# A nanobody against a RelE/ParE family toxin

The target was a type II toxin-antitoxin system RelE/ParE family toxin from Saprospirales: MAQTYQVVVTPQAEESLDAIVGYLLETASDAVAERVRAGIIEEIRGLSNMPQRHGLLQGVDNLLITYRRALKWSYRIIFTVEEEDFLVLVIEIDHGKRNPEELKNVLL

The starting binder was a nanobody: QVQLQESGGGLVQAGGSLRLSCAASGNTYSTPLMGWYRQAPGKEREFVAAINRAGRTKYADSVKGRFTISRDNAKNTVYLQMNSLKPEDTAVYYCASILFGYWGQGTQVTVSS

Predicted structure:
Amino acid sequence: MAQTYQVVVTPQAEESLDAIVGYLLETASDAVAERVRAGIIEEIRGLSNMPQRHGLLQGVDNLLITYRRALKWSYRIIFTVEEEDFLVLVIEIDHGKRNPEELKNVLL
Amino acid sequence: QVQLQESGGGLVQAGGSLRLSCAASGNTYSTPLMGWYRQAPGKEREFVAAINRAGRTKYADSVKGRFTISRDNAKNTVYLQMNSLKPEDTAVYYCASILFGYWGQGTQVTVSS
């Protein structure tokens, strides 16, 4: 039987999603912001099934945790899989912001 | 949710040693990455050290070679051995479950000249 994982979104990832949505409300439209929020939430929920199908996070080395990324449009959903607990932890969500140094500070 | 309790802080002369402990209780699946941070008066909290479940570690440059982080997974306890202490190590030290953002209450470390 395929194993179902519990998906937990950390406070950091929730803040990042809120920031993305807030940016879109200011720079695009309510409709775009809601579509992006819903699409990201749907992708996160999908991590409960076969989360290891998503590739490893690249561009950041020397990490203590193995991170994976799921892509929804240009957004990255950065997560880890804790196999012993059947748990997916969503740690960060980013888009278009390419700051490897900031990412290194969030990810250890 | 996990609860974190630090202990082992105190007053020590420069060049001395202290060992901090952090006992984790509650939902311990929240501890894949544990660490120590510190905050001196008037300064921002800064990273000190981290350790994963397998025992791999990372240190701030300012403490490398002097501090050692370790963990006992059976006891759900994380330790920070602090050697060759300097006055600039004076701070409140916080234990953290880093990925989940849980923090202990902090334990004071004071290093006198």

The site combined the target's strand residues Leu87, Leu89 and Ile91 with loop residues Leu64, Ile65 and Leu108, bordered by acidic Glu82, Glu84 and Asp85. Numbering is sequential along each chain, with no antibody scheme. All structures and outcomes here were computed, and none was tested experimentally.

## CDR1, CDR2 and the edges of the site

The first trial changed Tyr29 to His in CDR1, and the variant was predicted to bind about as well as the starting baseline. Tyrosine had rested against target Asp85 and Leu87. The smaller ring kept only Asp85, while binder Leu99 picked up target Ile65.

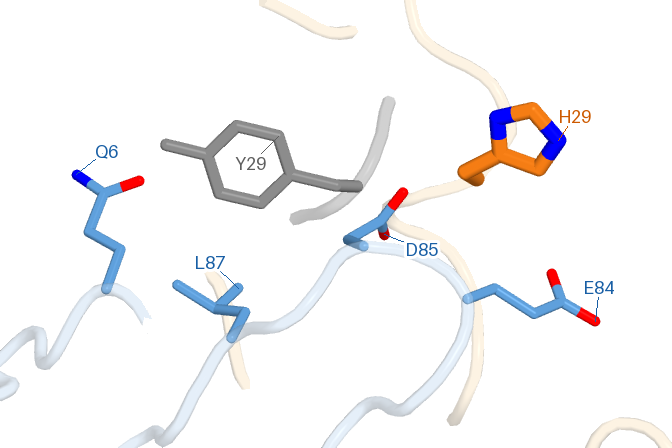
Binder Tyr29 to His near target Asp85 and Leu87, with the old side chain gray, the new one orange and target residues blue. Dashes in these pictures mark polar contacts in a single prediction; the text goes by what most predictions agree on, which may be fewer bonds.

Predicted binding worsened with Arg53 to Phe in CDR2. Arginine had formed salt bridges with target Glu82 and Asp85, and the variant could not be placed reliably. An uncharged ring was probably a poor partner for those carboxylates.

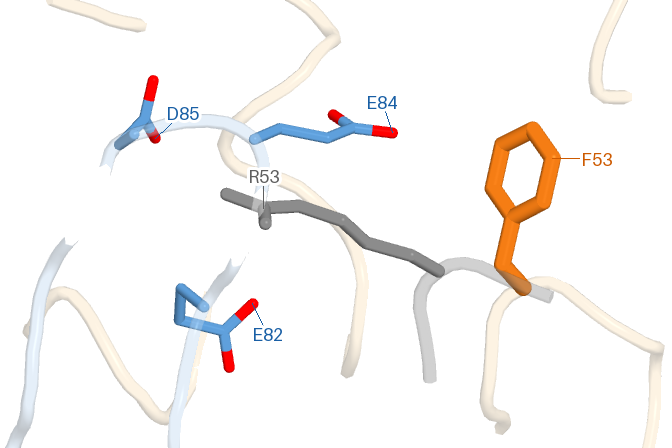
Binder Arg53 to Phe beside target Glu82, Glu84 and Asp85.

Ala50 to Val, also in CDR2, was expected to weaken the complex. Alanine had only grazed target Leu64 and Leu108, and valine gave no dependable binding geometry. There may have been too little room for a branched side chain.

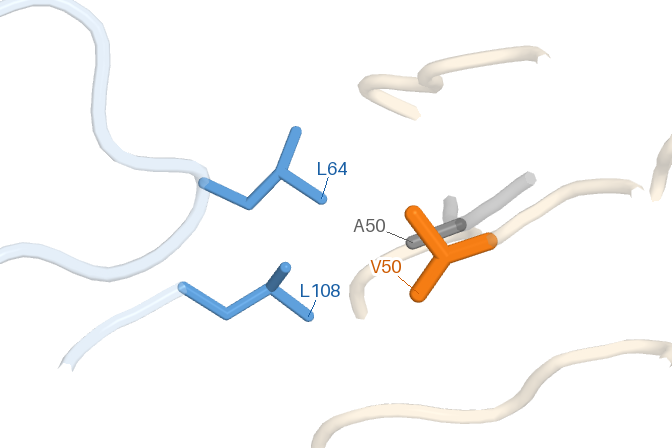
Binder Ala50 to Val near target Leu64 and Leu108.

The variant combining Lys58 to Tyr in CDR2 with Leu99 to Phe in CDR3 was computed to bind far less favorably than the baseline. Lys58 had hydrogen-bonded to the backbone of target Asn62 and lain against Leu64, while Leu99 had met target Ile91. The variant's placement was uncertain, and neither mutation could be blamed individually.

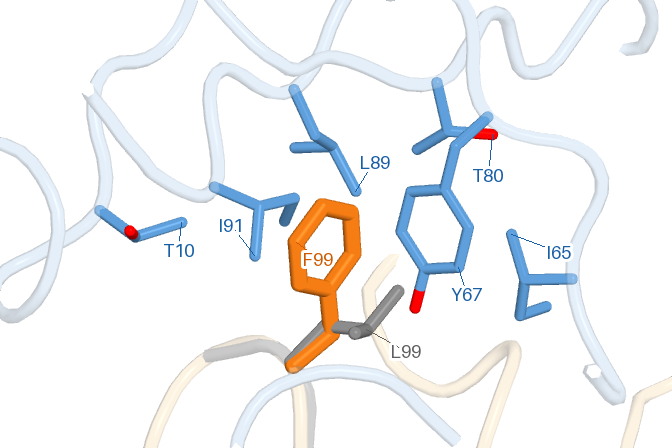
Binder Leu99 to Phe near target Ile65, Leu89 and Ile91, with the variant laid onto the earlier pose.

Tyr29 to Lys performed on par with the baseline in the predictions. Like histidine, lysine kept target Asp85 and lost Leu87, suggesting that this contact mattered little. Binder Leu99 again reached target Ile65, while binder Arg53 lost its salt bridge to Asp85.

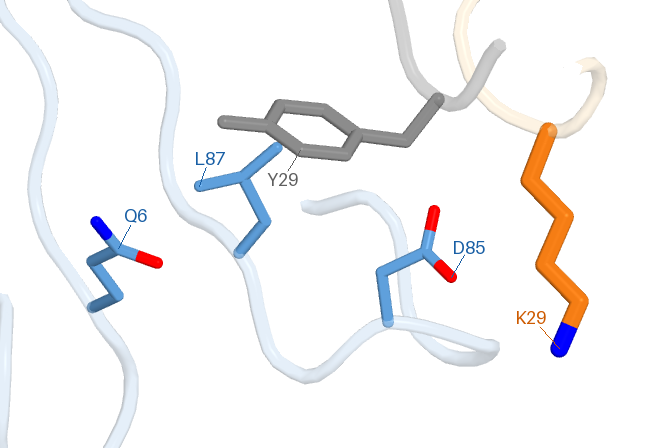
Binder Tyr29 to Lys beside target Asp85 and Leu87.

With Arg56 to Phe in CDR2, the binder's modelled hold was essentially unchanged. Arginine had brushed target Leu63 and Leu64, and the ring only skimmed Leu64, so this position apparently contributed little in this pose. The starting design remained the baseline.

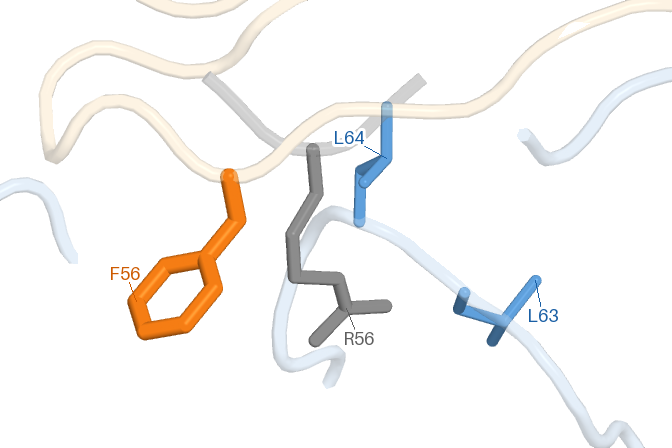
Binder Arg56 to Phe near target Leu63 and Leu64.

## The strand face and its surroundings

Ile51 to Val with Asn52 to Trp, both in CDR2, was predicted to leave the binder far better able to bind. Ile51 had scarcely reached target Leu64, and valine made no consistent contact. Asn52 had hydrogen-bonded to the Leu64 backbone, whereas tryptophan lay across target Glu82, Leu87 and Leu89.

The pose shifted, bringing binder Pro32 onto target Leu87 and Leu89 and drawing binder Leu33 away from target Leu64 and Ile65. Covering exposed leucines with a broad indole was a plausible source of the gain, though this trial did not separate the mutations. Both entered the baseline.

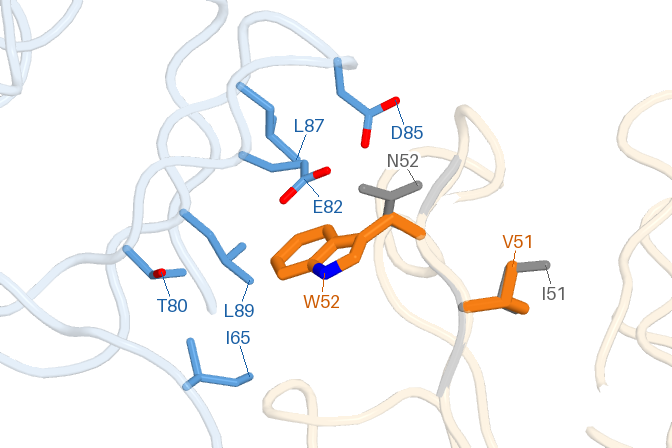
Binder Asn52 to Trp and Ile51 to Val near target Glu82, Leu87 and Leu89, with the old binder laid onto the new pose.

Predicted binding fell sharply with Arg53 to Ile plus Arg56 to Gly. In the shifted pose, Arg53 only brushed target Gln6 and Asp85, while Arg56 lay against Glu82 and Glu84 and formed a salt bridge with Glu82. No reliable complex emerged. Losing both positive charges beside an acidic patch may have hurt, as may glycine's flexibility.

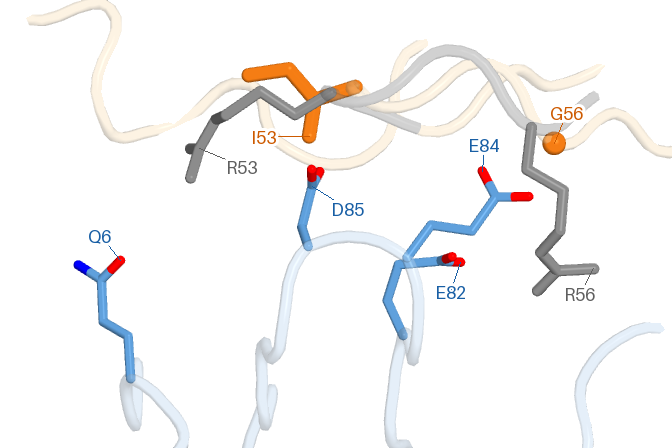
Binder Arg53 to Ile and Arg56 to Gly near target Gln6, Glu82, Glu84 and Asp85.

Phe100 to Tyr in CDR3 was expected to weaken the complex greatly. Phenylalanine had nestled among target Val8, Thr10, Pro11 and Leu89, and the variant found no convincing placement. That largely nonpolar surface probably lacked room or a partner for the hydroxyl.

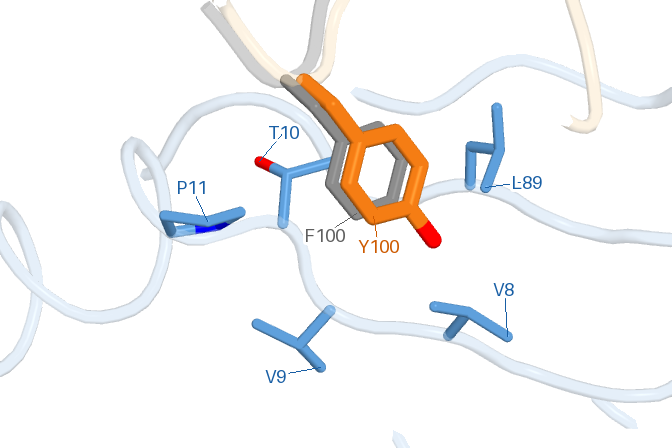
Binder Phe100 to Tyr among target Val8, Thr10, Pro11 and Leu89.

## Around target Ile65 and Leu108

The Lys58 to Leu variant was predicted to bind more favorably than the baseline. Lysine by now only grazed target Leu64, whereas leucine settled against Ile65, although binder Ile98 lost target Leu108. An uncharged side chain seemed better suited to this hydrophobic loop, and Leu58 was carried forward.

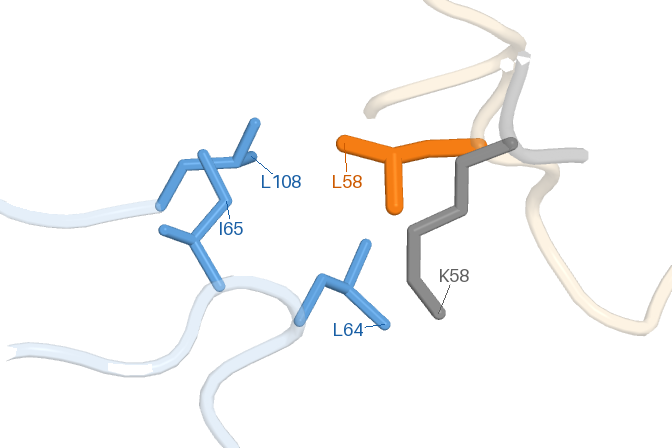
Binder Lys58 to Leu near target Leu64, Ile65 and Leu108.

Leu33 to Met in CDR1 performed far worse than the baseline in the predictions. Leucine had made only glancing contact with target Ile65 and Leu108. Methionine engaged Leu108, but binder Trp52 lost target Leu89 and binder Leu58 lost Ile65. The longer side chain may have gained its contact by displacing more useful ones.

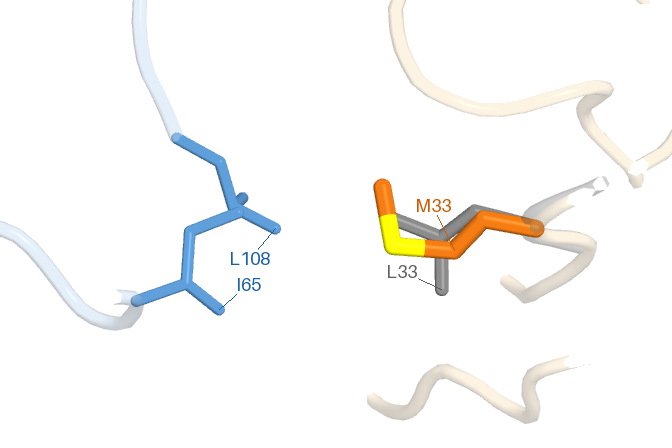
Binder Leu33 to Met near target Ile65 and Leu108.

With Leu99 to Phe alone, the modelled hold was stronger. Leucine had touched target Leu89, Ile91 and Leu107. Phenylalanine kept these and added Thr10, Ile65 and Leu108, apparently filling the hydrophobic hollow more completely, and binder Ile98 regained Leu108. Phe99 joined the baseline. Its earlier poor showing had come alongside Tyr58 and before the pose shifted, so either difference could have mattered.

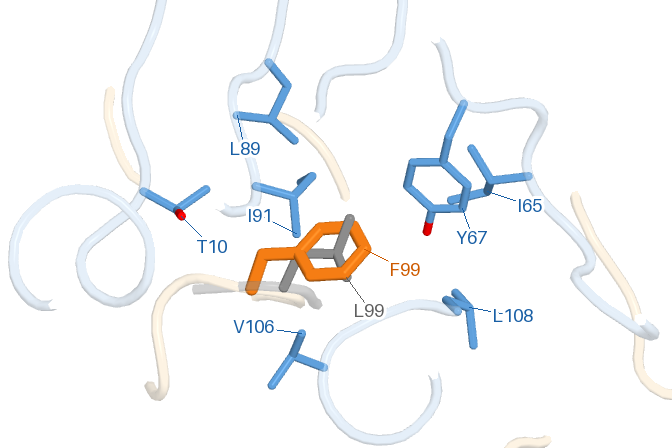
Binder Leu99 to Phe among target Thr10, Ile65, Leu89, Ile91 and Leu108.

Tyr29 to Leu with Phe99 to Tyr was predicted to leave the binder far less able to bind. Position 29 remained peripheral, brushing target Gln6 but no longer Val8. Tyr99 hydrogen-bonded to target Glu82 and met Thr80 but gave up Thr10, Leu107 and Leu108, while binder Trp52 lost its packing against Thr80, Glu82 and Leu89. The hydroxyl may have pulled the ring from its hollow, though neither mutation was tested alone.

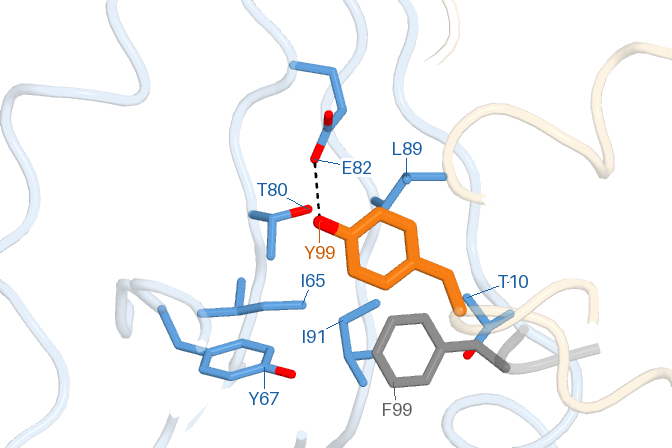
Binder Phe99 to Tyr near target Thr10, Thr80, Glu82, Leu89 and Ile91.

## CDR2 between target Glu82 and Ile65

Predicted binding held with Arg56 to Lys. Lysine still lay against target Glu82 but lacked arginine's salt bridge, suggesting that this particular bridge was dispensable. The baseline kept arginine.

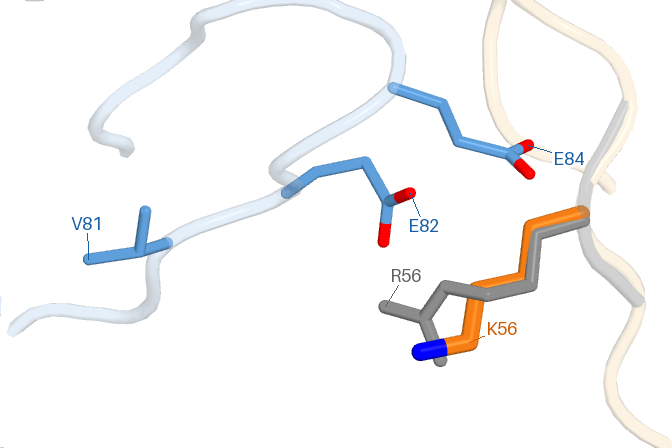
Binder Arg56 to Lys beside target Glu82 and Glu84.

Trp52 to Lys was expected to weaken the complex substantially. The indole had spanned target Thr80, Glu82, Leu87 and Leu89. Lysine formed a salt bridge with Glu82 and a hydrogen bond to the Leu64 backbone but left both strand leucines, and binder Arg56 lost its own bridge. The new polar contacts apparently could not replace the buried aromatic surface.

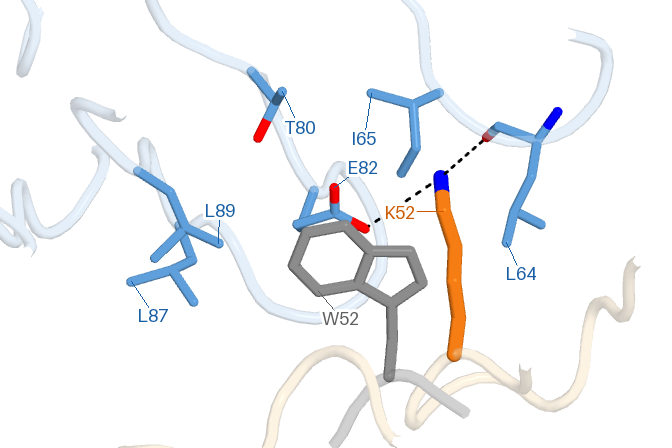
Binder Trp52 to Lys near target Leu64, Glu82, Leu87 and Leu89.

Returning Trp52 to Asn gave a variant computed to bind far less favorably than the baseline. Asparagine offered a hydrogen bond to target Glu82 in place of the indole's broad packing, and binder Phe99 lost target Thr10 and Leu89. Because Val51 remained, this pointed to tryptophan as the main contributor to their earlier joint gain.

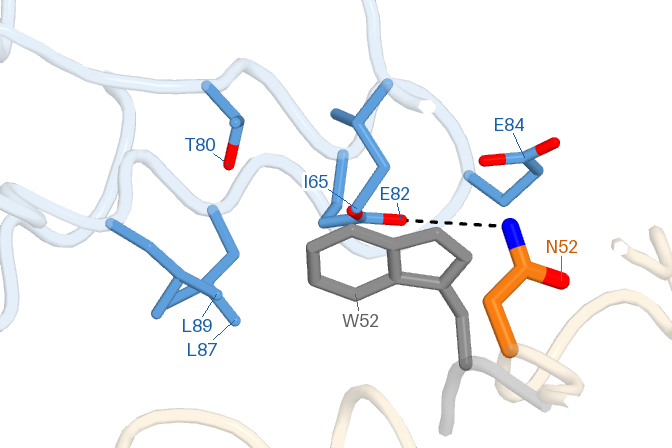
Binder Trp52 to Asn near target Thr80, Glu82, Leu87 and Leu89.

Leu58 to Gln performed on par with the baseline in the predictions. Glutamine only brushed target Leu64 and Ile65, so leucine's closer packing on Ile65 did not by itself explain its advantage over lysine. Removing the charge may have mattered more. Leu58 stayed.

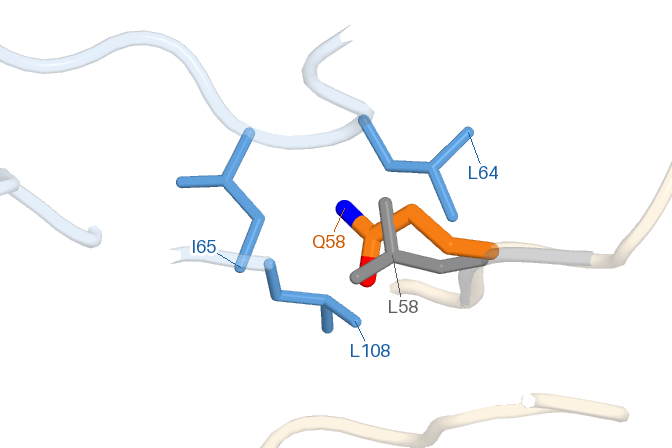
Binder Leu58 to Gln near target Leu64 and Ile65.

## What the target wants from a binder

The best design carried Val51, Trp52, Leu58 and Phe99, and was predicted to bind far better than the start, with a confidently modelled interface: QVQLQESGGGLVQAGGSLRLSCAASGNTYSTPLMGWYRQAPGKEREFVAAVWRAGRTLYADSVKGRFTISRDNAKNTVYLQMNSLKPEDTAVYYCASIFFGYWGQGTQVTVSS

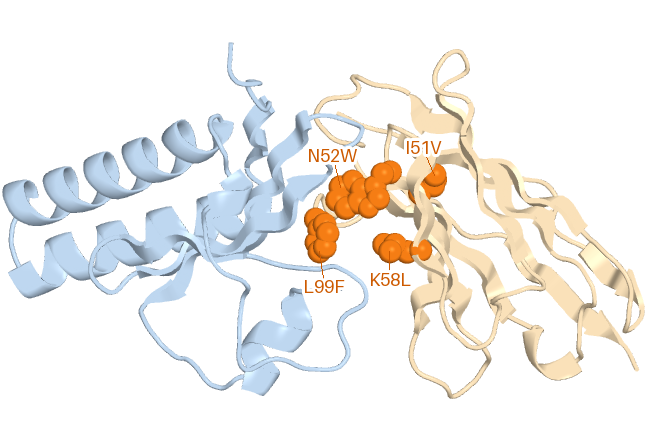
The final complex, with the target pale blue, the binder pale orange and side chains differing from the start as orange spheres.

The predictions favored aromatic cover for the target's hydrophobic face. Binder Trp52 spanned target Leu87 and Leu89, Phe99 filled the hollow around Ile65, Ile91 and Leu107, and Phe100 rested by Val8 and Pro11. Binder Pro32, Ile98 and framework Phe47 supplied supporting nonpolar contacts.

At the margins, the models favored an uncharged residue at binder position 58 and accepted arginine or lysine at 56, beside target Glu82. Position 29 was tolerant in the starting pose.

They disfavored Lys or Asn at binder position 52, Met at 33, Tyr at 100 and probably at 99, and losing Arg53 and Arg56 together. Val50 and Phe53 also fared poorly in the starting pose. New hydrogen bonds or salt bridges did not rescue predicted binding when the central aromatic packing was lost.